# Swapping residues in a nanobody against a YbaB/EbfC protein

The target is a YbaB/EbfC family nucleoid-associated protein from candidate-phyla bacteria.

Target sequence: MFDKIKDLYHLKKQASALQKELSETIIEVTSPDDLIKVEMSCDQKVKSIHIDASYLDPSRQENLELQLKNVLASALSQSQQVAANKMKEMGGLEGLMGGM

Starting nanobody, numbered sequentially along the chain: QVQLVESGGGSVQAGGSLRLSCAASGSISNFNAVGWFRQAPGKEREGVAALRVGGGRTYYADSVKGRFTVSLDNAKNTVYLQMNSLKPEDTALYYCAAIARNVRSPNPWIGYIYWGQGTQVTVSA

Computed backbone of the complex, before any changes:
């Protein structure tokens, strides 16, 4: 009955703690050739990008763009997966609602 | 594609012991950490035991400290959870989980993206 209001306060406090933990959790993604490296925190903030100097040749521009796009996409996907799995442990909204 | 498969669950009397196993399809050296989680009906999933691969550092929930031991056999690609002095409140579905090598956190309970299906442990009074 009024348990949904208390559940919402609990969820809000858990969301704040989750945000802090995600900001401290770092995903490192490297291109298959090991020449591009991105670090991203699990709150989806890019922390660093390293690009090997061999990619600064103009003839390699298209491949650099492709590899960087793939590395960033992978980092985003993994960060979302970490966040989703952690929310599942906290019962999520459905878990809180389904506990009735 | 990483697969984790738990085994060794079952029913036991309070005070008894069980040993859970988790077989990994890929090399465990590709993980930063391995761990065990549990979920009782109607409760949140909670971390039980974790082990940092390479360094061997272990972490335990306060409720299981001194009773449970997590270990790793690299040659068999298997993670174990030895559970001693079991209590009825240990009844739960137990999951093996892993953190990919490229994920780092000061919190040993976050970053798990590979999960097993779970094995049931039931402890009767």
């Amino acid at each position: 009955m009024f348990d949904k209001i208390k559940d919402l306060y609990h969820l809000k406090k858990q969301a704040s703690a989750l945000q802090k933990e995600l900001s401290e959790t770092i995903i490192e993604v490297t291109s298959p050739d090991d020449l591009i490296k991105v670090e991203m925190s699990c709150d989806q903030k890019v922390k660093s990008i390293h690009i090997d100097a061999s990619y600064l040749d103009p003839s390699r521009q298209e491949n650099l763009e492709l590899q960087l796009k793939n590395v960033l996409a992978s980092a985003l996907s993994q960060s979302q997966q970490v966040a989703a799995n952690k929310m599942k442990e906290m019962g999520g909204l459905e878990g809180l609602m389904g506990g009735m | 594609q990483v697969q984790l498969v738990e085994s060794g669950g079952g029913s036991v009397q309070a005070g008894g012991s069980l040993r859970l196993s988790c077989a990994a399809s890929g090399s465990i050296s590709n993980f930063n950490a391995v761990g065990w989680f549990r979920q009782a009906p109607g409760k949140e999933r909670e971390g039980v035991a974790a082990l940092r691969v390479g360094g061997g550092r272990t972490y335990y929930a306060d409720s299981v400290k001194g009773r449970f031991t997590v270990s790793l056999d690299n040659a068999k690609n298997t993670v174990y959870l030895q559970m001693n002095s079991l209590k009825p409140e240990d009844t739960a579905l137990y999951y093996c989980a892993a953190i990919a090598r490229n994920v780092r956190s000061p919190n040993p309970w976050i970053g798990y993206i590979y999960w097993g299906q779970g094995t049931q442990v039931t402890v009767s009074a």

All structures and binding outcomes here are computed, not measured.

## Round 1: R104Y/G111A

Computationally, the binder carrying R104Y/G111A compares unfavorably with the starting design, our first reference. In the binder's CDR3 loop, Y104 keeps arginine's backbone hydrogen bond to target I26 but not its salt bridge to target E39, while A111 meets target T25. Binder framework residues F37, E44 and R45 lose their packing against target E89 and M90. Either swap could be responsible.

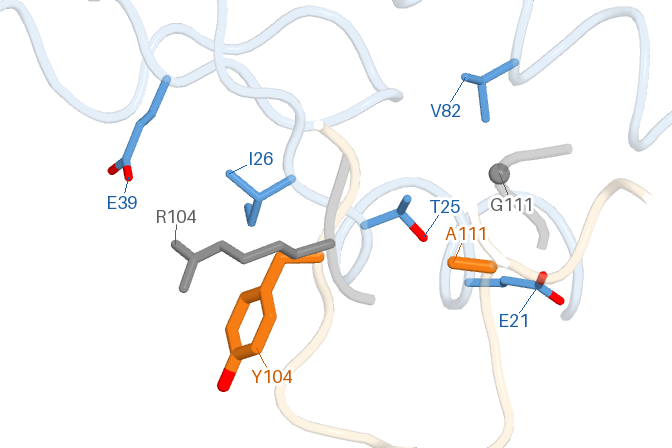
R104Y/G111A near target T25, I26 and E39, with old side chains gray, new ones orange and target residues blue. Here and below, any dashes link polar atoms that lie close in one sampled model; the text goes by what most predictions agree on, which may be fewer bonds.

## Round 2: P106R/W109E

The predicted call on P106R/W109E is far worse. In the reference, CDR3 residue P106 rests against target E24, and W109 grazes target K86 and E89. The new charges look complementary to E24 and K86, yet the variant cannot be placed reliably. Removing a rigid proline and a large aromatic ring may unsettle the loop.

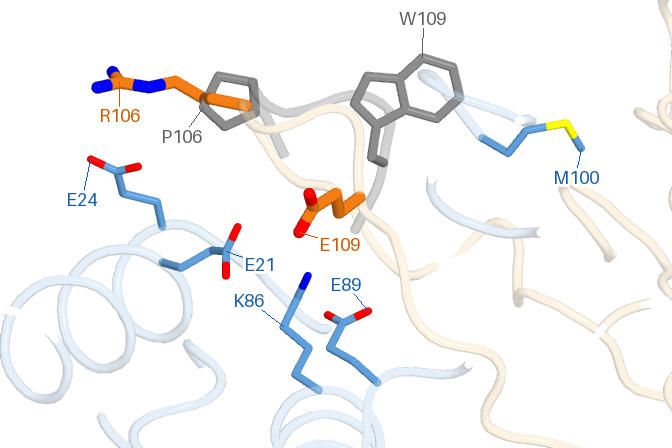
P106R/W109E with target E21, E24, K86 and E89.

## Round 3: N102G/R104Q

Relative to the reference, N102G/R104Q makes the predicted interaction much weaker. Both CDR3 positions keep their backbone pairing with the target strand at E28 and I26. However, G102 lacks asparagine's hydrogen bonds to target Q78 and the E28 backbone, and Q104 loses the salt bridge to target E39. Backbone pairing alone appears insufficient.

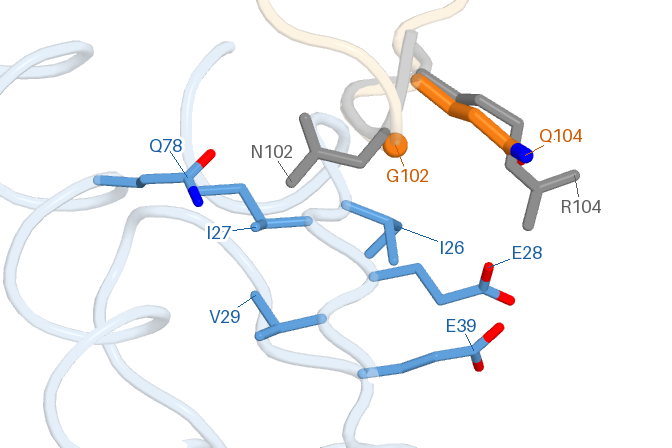
N102G/R104Q with target I26, E28, E39 and Q78.

## Round 4: S105H

In the model, the S105H binder compares unfavorably with the reference. The CDR3 serine hydrogen-bonds to target T25; histidine bonds to target E24 instead and lies against both. The binder shifts, and its framework loses packing at target E89 and M90, although binder R45 gains a salt bridge to E89. The ring is probably too bulky here.

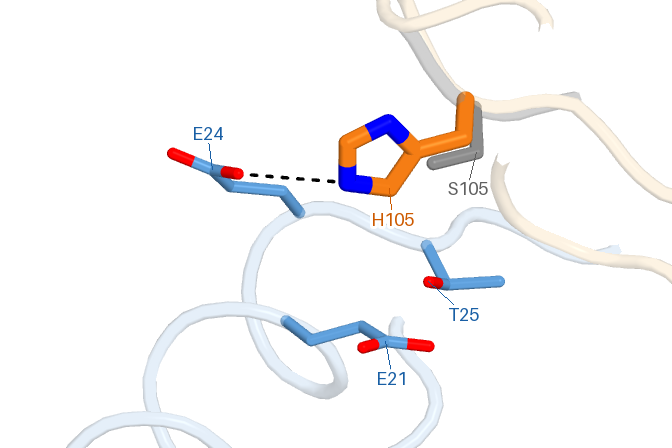
S105H with target E21, E24 and T25.

## Round 5: I113V

For I113V, the computed call is better, and this design becomes the reference. Valine, like isoleucine, sits against Q81 and V82 on a target helix, so the contacts do not explain the gain. This CDR3 position keeps a branched, nonpolar side chain, just one carbon smaller.

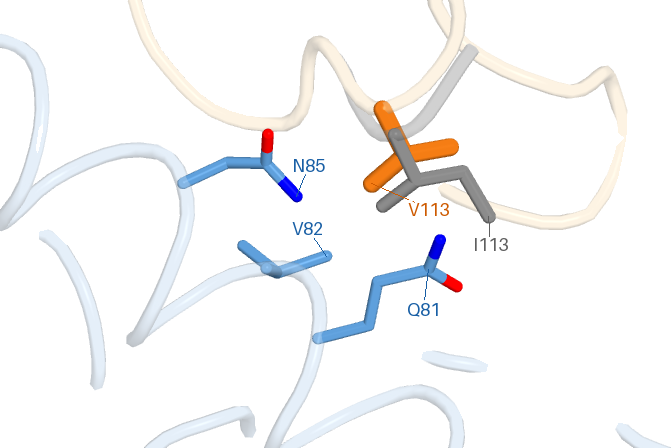
I113V with target Q81, V82 and N85.

## Round 6: I99T/V113I

I99T/V113I is expected to weaken the interaction greatly. Binder position 99 has no lasting target contact with either side chain, and the restored I113 reaches target V82 but not Q81. Binder F37 leaves target E89, and binder W115 loses its hydrogen bond to target N85. Besides undoing round 5, the pair may disturb the base of CDR3 by adding a polar threonine.

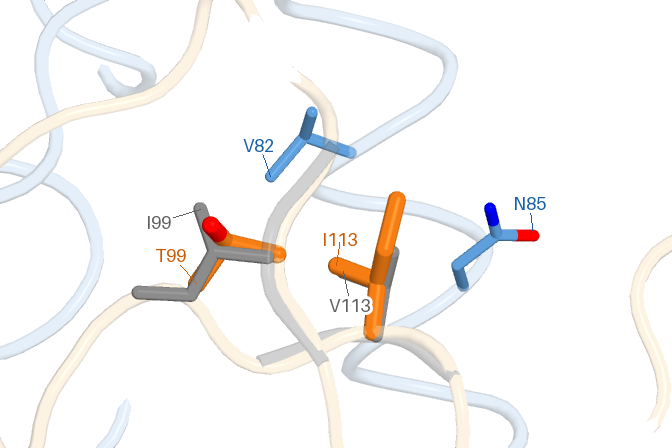
I99T/V113I near target V82 and N85, with the old binder overlaid on the new pose.

## Round 7: G111D/V113I

Computationally, the G111D/V113I binder falls far below the reference. Where binder G111 only brushes target V82, aspartate forms a salt bridge with target K86. But the binder moves: I113 has no steady contact, S105 loses its bond to target T25, and F37 and E44 leave target E89 and M90. The new charge pair does not appear to repay those losses.

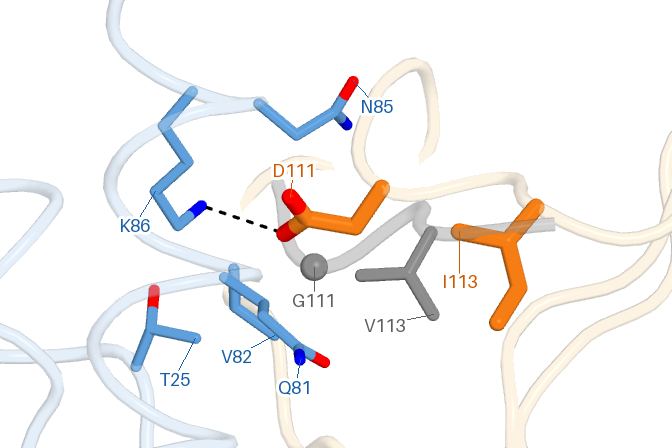
G111D/V113I with target T25, Q81, V82 and K86.

## Round 8: R104S

The predicted call on R104S is no real difference, so the reference stands. Serine gives up arginine's salt bridge to target E39 and its packing against target I26, keeping the backbone hydrogen bond to I26. The salt bridge therefore seems dispensable, perhaps because water competes for both charges. That points suspicion in rounds 1 and 3 toward other changes.

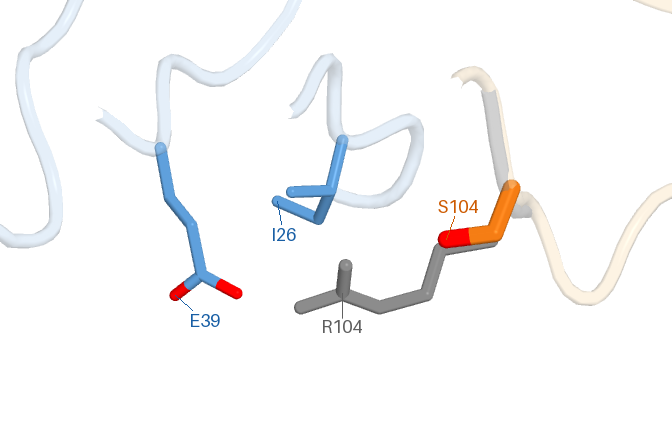
R104S with target I26 and E39.

## Round 9: S105G/G111F

Relative to the reference, S105G/G111F makes the modelled interaction weaker. Binder G105 loses serine's hydrogen bond to target T25, while F111 spreads across target E21, L22, T25, V82 and K86. Despite that broad contact, the binder shifts, V113 leaves target Q81, and the framework loses packing at target E89 and M90. The phenylalanine may act as a wedge.

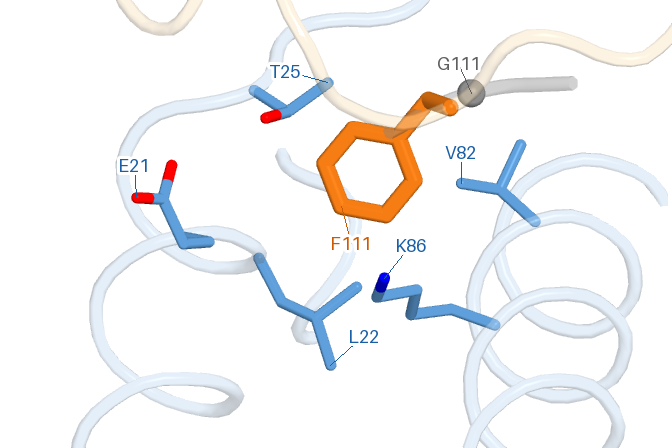
G111F with target E21, L22, T25, V82 and K86.

## Round 10: P106Y/I110G

In the model, the P106Y/I110G binder compares very unfavorably with the reference. Binder Y106 adds a backbone hydrogen bond to target E24 and reaches target I26. Glycine, however, removes the CDR3 isoleucine that nestles among target E21, L22 and K86, and only skims E21. The pose changes and framework contacts fall away. Losing nonpolar cover between the target helices is a plausible cost, as is losing proline's rigidity.

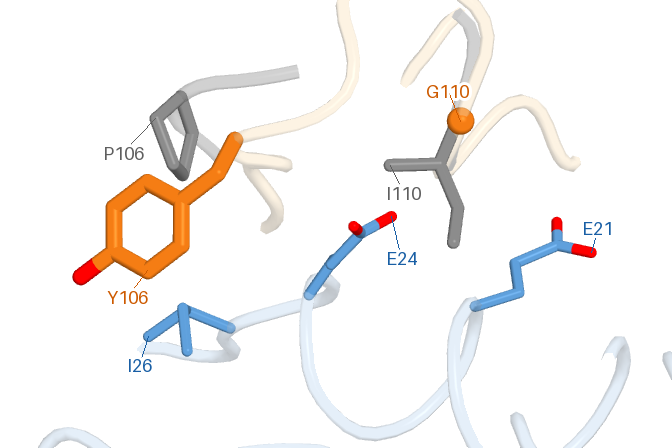
P106Y/I110G near target E21, E24 and I26, with the old binder overlaid on the new pose.

## Round 11: I110W/Y112L

For I110W/Y112L, the computed call is far worse. No dependable bound arrangement emerges, so the new contacts are unknown. Tryptophan may be too large for binder I110's place beside target L22 and K86. Binder Y112 makes only slight contact with target N85, but its ring could support CDR3 itself.

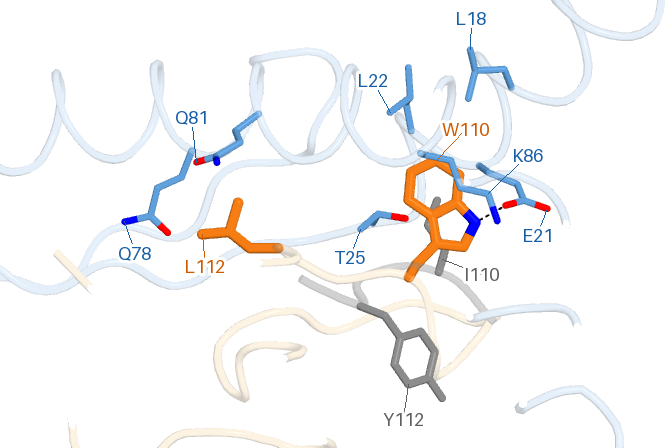
I110W/Y112L with target E21, L22, Q81 and K86.

## Round 12: N107K/V113I

N107K/V113I is predicted to strengthen the interaction, and both swaps enter the reference. In CDR3, K107 trades asparagine's hydrogen bond to target E21 for a loose approach to target E21 and E24. Binder I113 meets target V82 but not Q81, and S105 leaves target T25. In the framework, E44 gains contact with target E89 and G91, and R45 bonds to the target N85 backbone.

This design differs from the start only by N107K, which singles out the lysine. Its positive charge may suit the nearby glutamates even without a salt bridge.

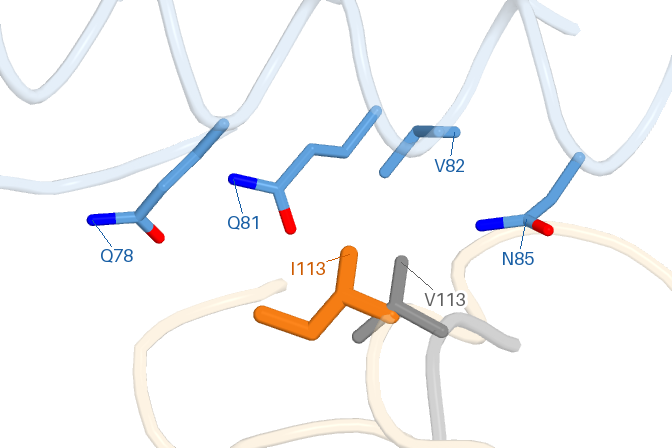
V113I with target Q78, Q81, V82 and N85.

## Round 13: N102Y/P106T

Computationally, the N102Y/P106T binder fares much worse than the reference, and its placement is uncertain. Tyrosine is unlikely to reproduce the compact hydrogen bonding of binder N102 with target E28 and Q78. Threonine also removes the proline ring lying against target E24, so the two effects cannot be separated.

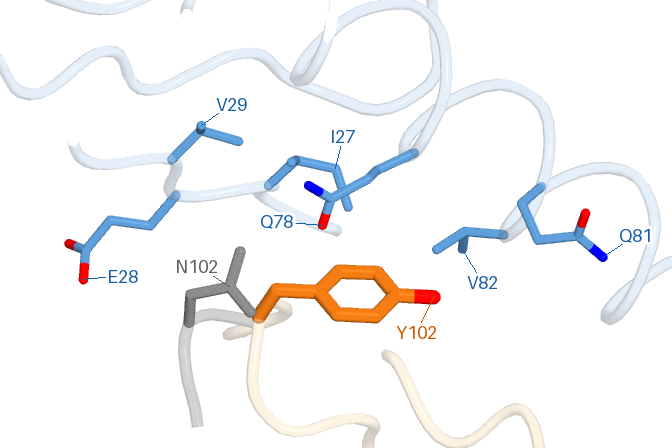
N102Y with target I27, E28, V29 and Q78.

## Round 14: N102A

The predicted call on N102A is far worse. Alanine keeps the backbone pairing with target E28 but loses the side-chain hydrogen bonds to that backbone and to target Q78. New contacts from binder Y112 and I113 do not compensate. This lone swap suggests that asparagine's amide ties the target's strand and helix to CDR3, consistent with rounds 3 and 13.

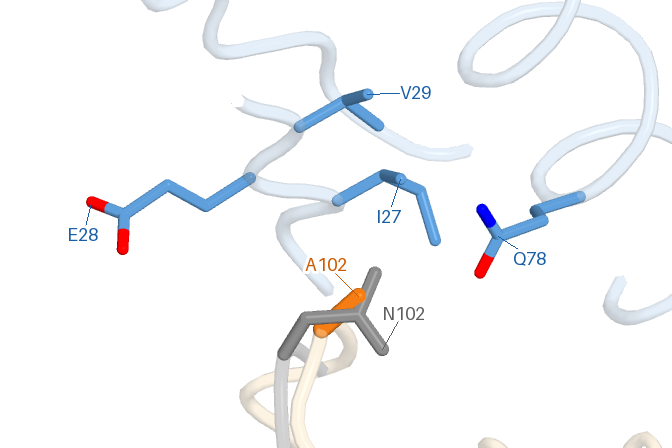
N102A with target I27, E28, V29 and Q78.

## Round 15: V103I/S105P

Relative to the reference, V103I/S105P makes the predicted interaction stronger, and both swaps carry forward. Binder V103 lies against target I27, whereas the longer isoleucine reaches target V82. Binder P105 settles against target T25, which serine was hardly touching. Binder Y112 gains a backbone hydrogen bond to target N85 and I113 regains target Q81, while R45 loses a salt bridge to target E89 but also moves away from like-charged target K88. Better nonpolar fit and a stiffer loop may both contribute.

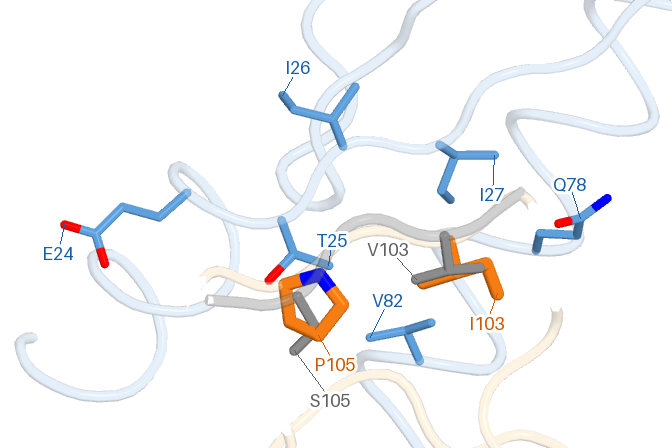
V103I/S105P with target T25, I27 and V82.

## Round 16: P106L/I113F

In the model, the P106L/I113F binder compares very poorly with the reference. Binder L106 adds a backbone bond to target E24 and contact with target I26. Binder F113 abandons target Q81 for T25, V82 and K86. The binder shifts, pulling F37 and E44 from target E89 and M90 and bringing R45 near like-charged target K86. The larger side chains seem to gain local contact at the framework's expense.

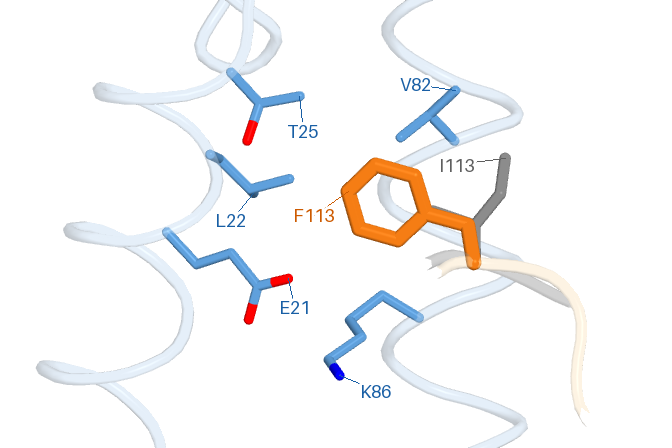
I113F near target T25, V82 and K86, with the old binder overlaid on the new pose.

## Round 17: V34M/I113V

For V34M/I113V, the computed call is worse. Position 34, in the binder's CDR1, has no steady target contact before or after. Binder V113 keeps target Q81 but loses V82, and binder W115 comes away from target N85. Valine helped in round 5, so either its benefit depends on the surrounding loop or methionine disturbs the binder internally.

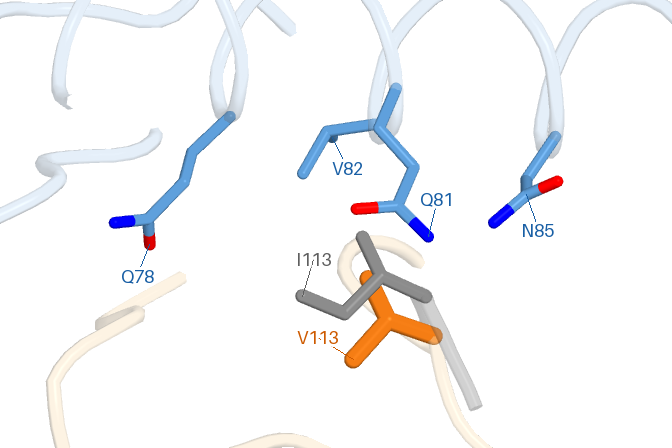
I113V with target Q81, V82 and N85.

## Round 18: I110L/I113T

I110L/I113T is expected to make the interaction much weaker. Binder L110 retains isoleucine's contacts with target E21, L22, V82 and K86 and adds T25. Binder T113 loses target Q81 and V82, merely grazing N85, and framework contacts with target N85, K88 and E89 also go. The polar threonine looks the likelier culprit, though neither swap is tested alone.

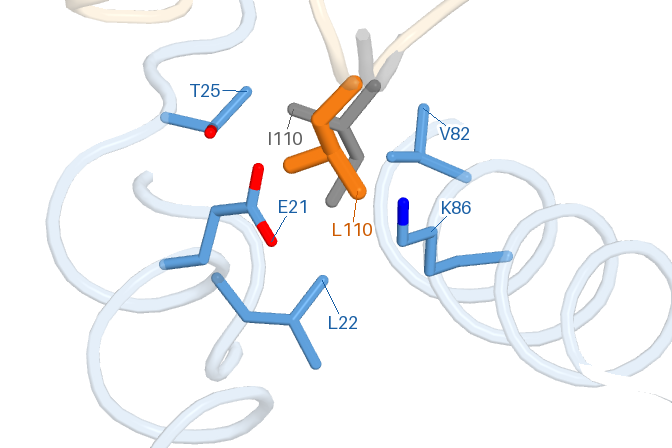
I110L with target E21, L22, T25, V82 and K86.

## Round 19: I110W/Y112L

Computationally, the I110W/Y112L binder again falls far short, this time against the updated reference. Here binder I110 also reaches target V82, and Y112 makes a backbone bond to target N85. The variant yields no reliable complex, suggesting that the intervening swaps have not made this pair any easier to accommodate.

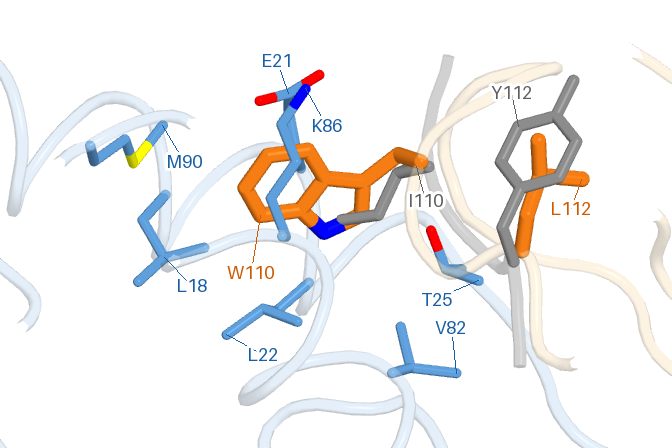
I110W/Y112L near target L22, V82 and K86, with the variant overlaid on the earlier design's pose.

## What this target wants

The best design comes from round 15 and carries V103I/S105P/N107K. It is predicted to bind far better than the start, with a confidently modelled interface.

Final sequence: QVQLVESGGGSVQAGGSLRLSCAASGSISNFNAVGWFRQAPGKEREGVAALRVGGGRTYYADSVKGRFTVSLDNAKNTVYLQMNSLKPEDTALYYCAAIARNIRPPKPWIGYIYWGQGTQVTVSA

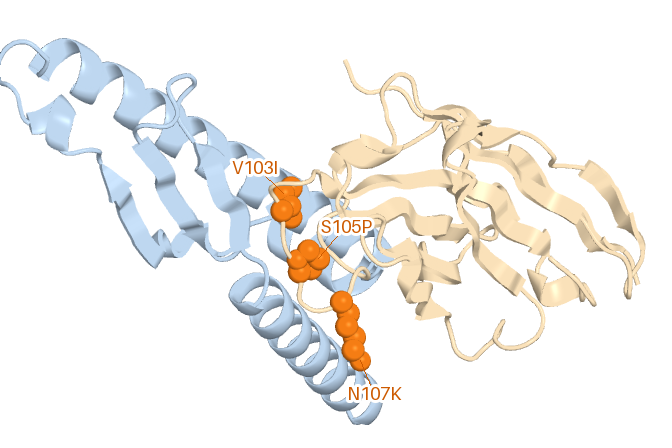
The final complex, with the target pale blue, the binder pale orange and side chains that differ from the start as orange spheres.

The predictions favor a CDR3 that pairs its backbone with the target strand at I26 and E28. Binder position 102 needs asparagine, whose amide also bonds to target Q78 and the E28 backbone. Position 104 is more tolerant, with serine serving about as well as arginine.

Against the target helices, the models favor medium-sized nonpolar side chains: binder I103 at target V82, I110 among target E21, L22, V82 and K86, and isoleucine or valine at 113 against target Q81 and V82. They also favor prolines at binder 105 and 106, against target T25 and E24, and lysine at 107 near the target's glutamates.

Binder framework residues F37, E44, R45 and W115 hold the target from N85 to G91, and many variants with weaker predicted binding lose part of this grip. The predictions argue against histidine at binder 105 and, on evidence from paired swaps only, against replacing P106 or G111, changing I110 together with Y112, or putting an aromatic or polar residue at 113. In these models, a new local contact seldom pays if it displaces the rest of the binder.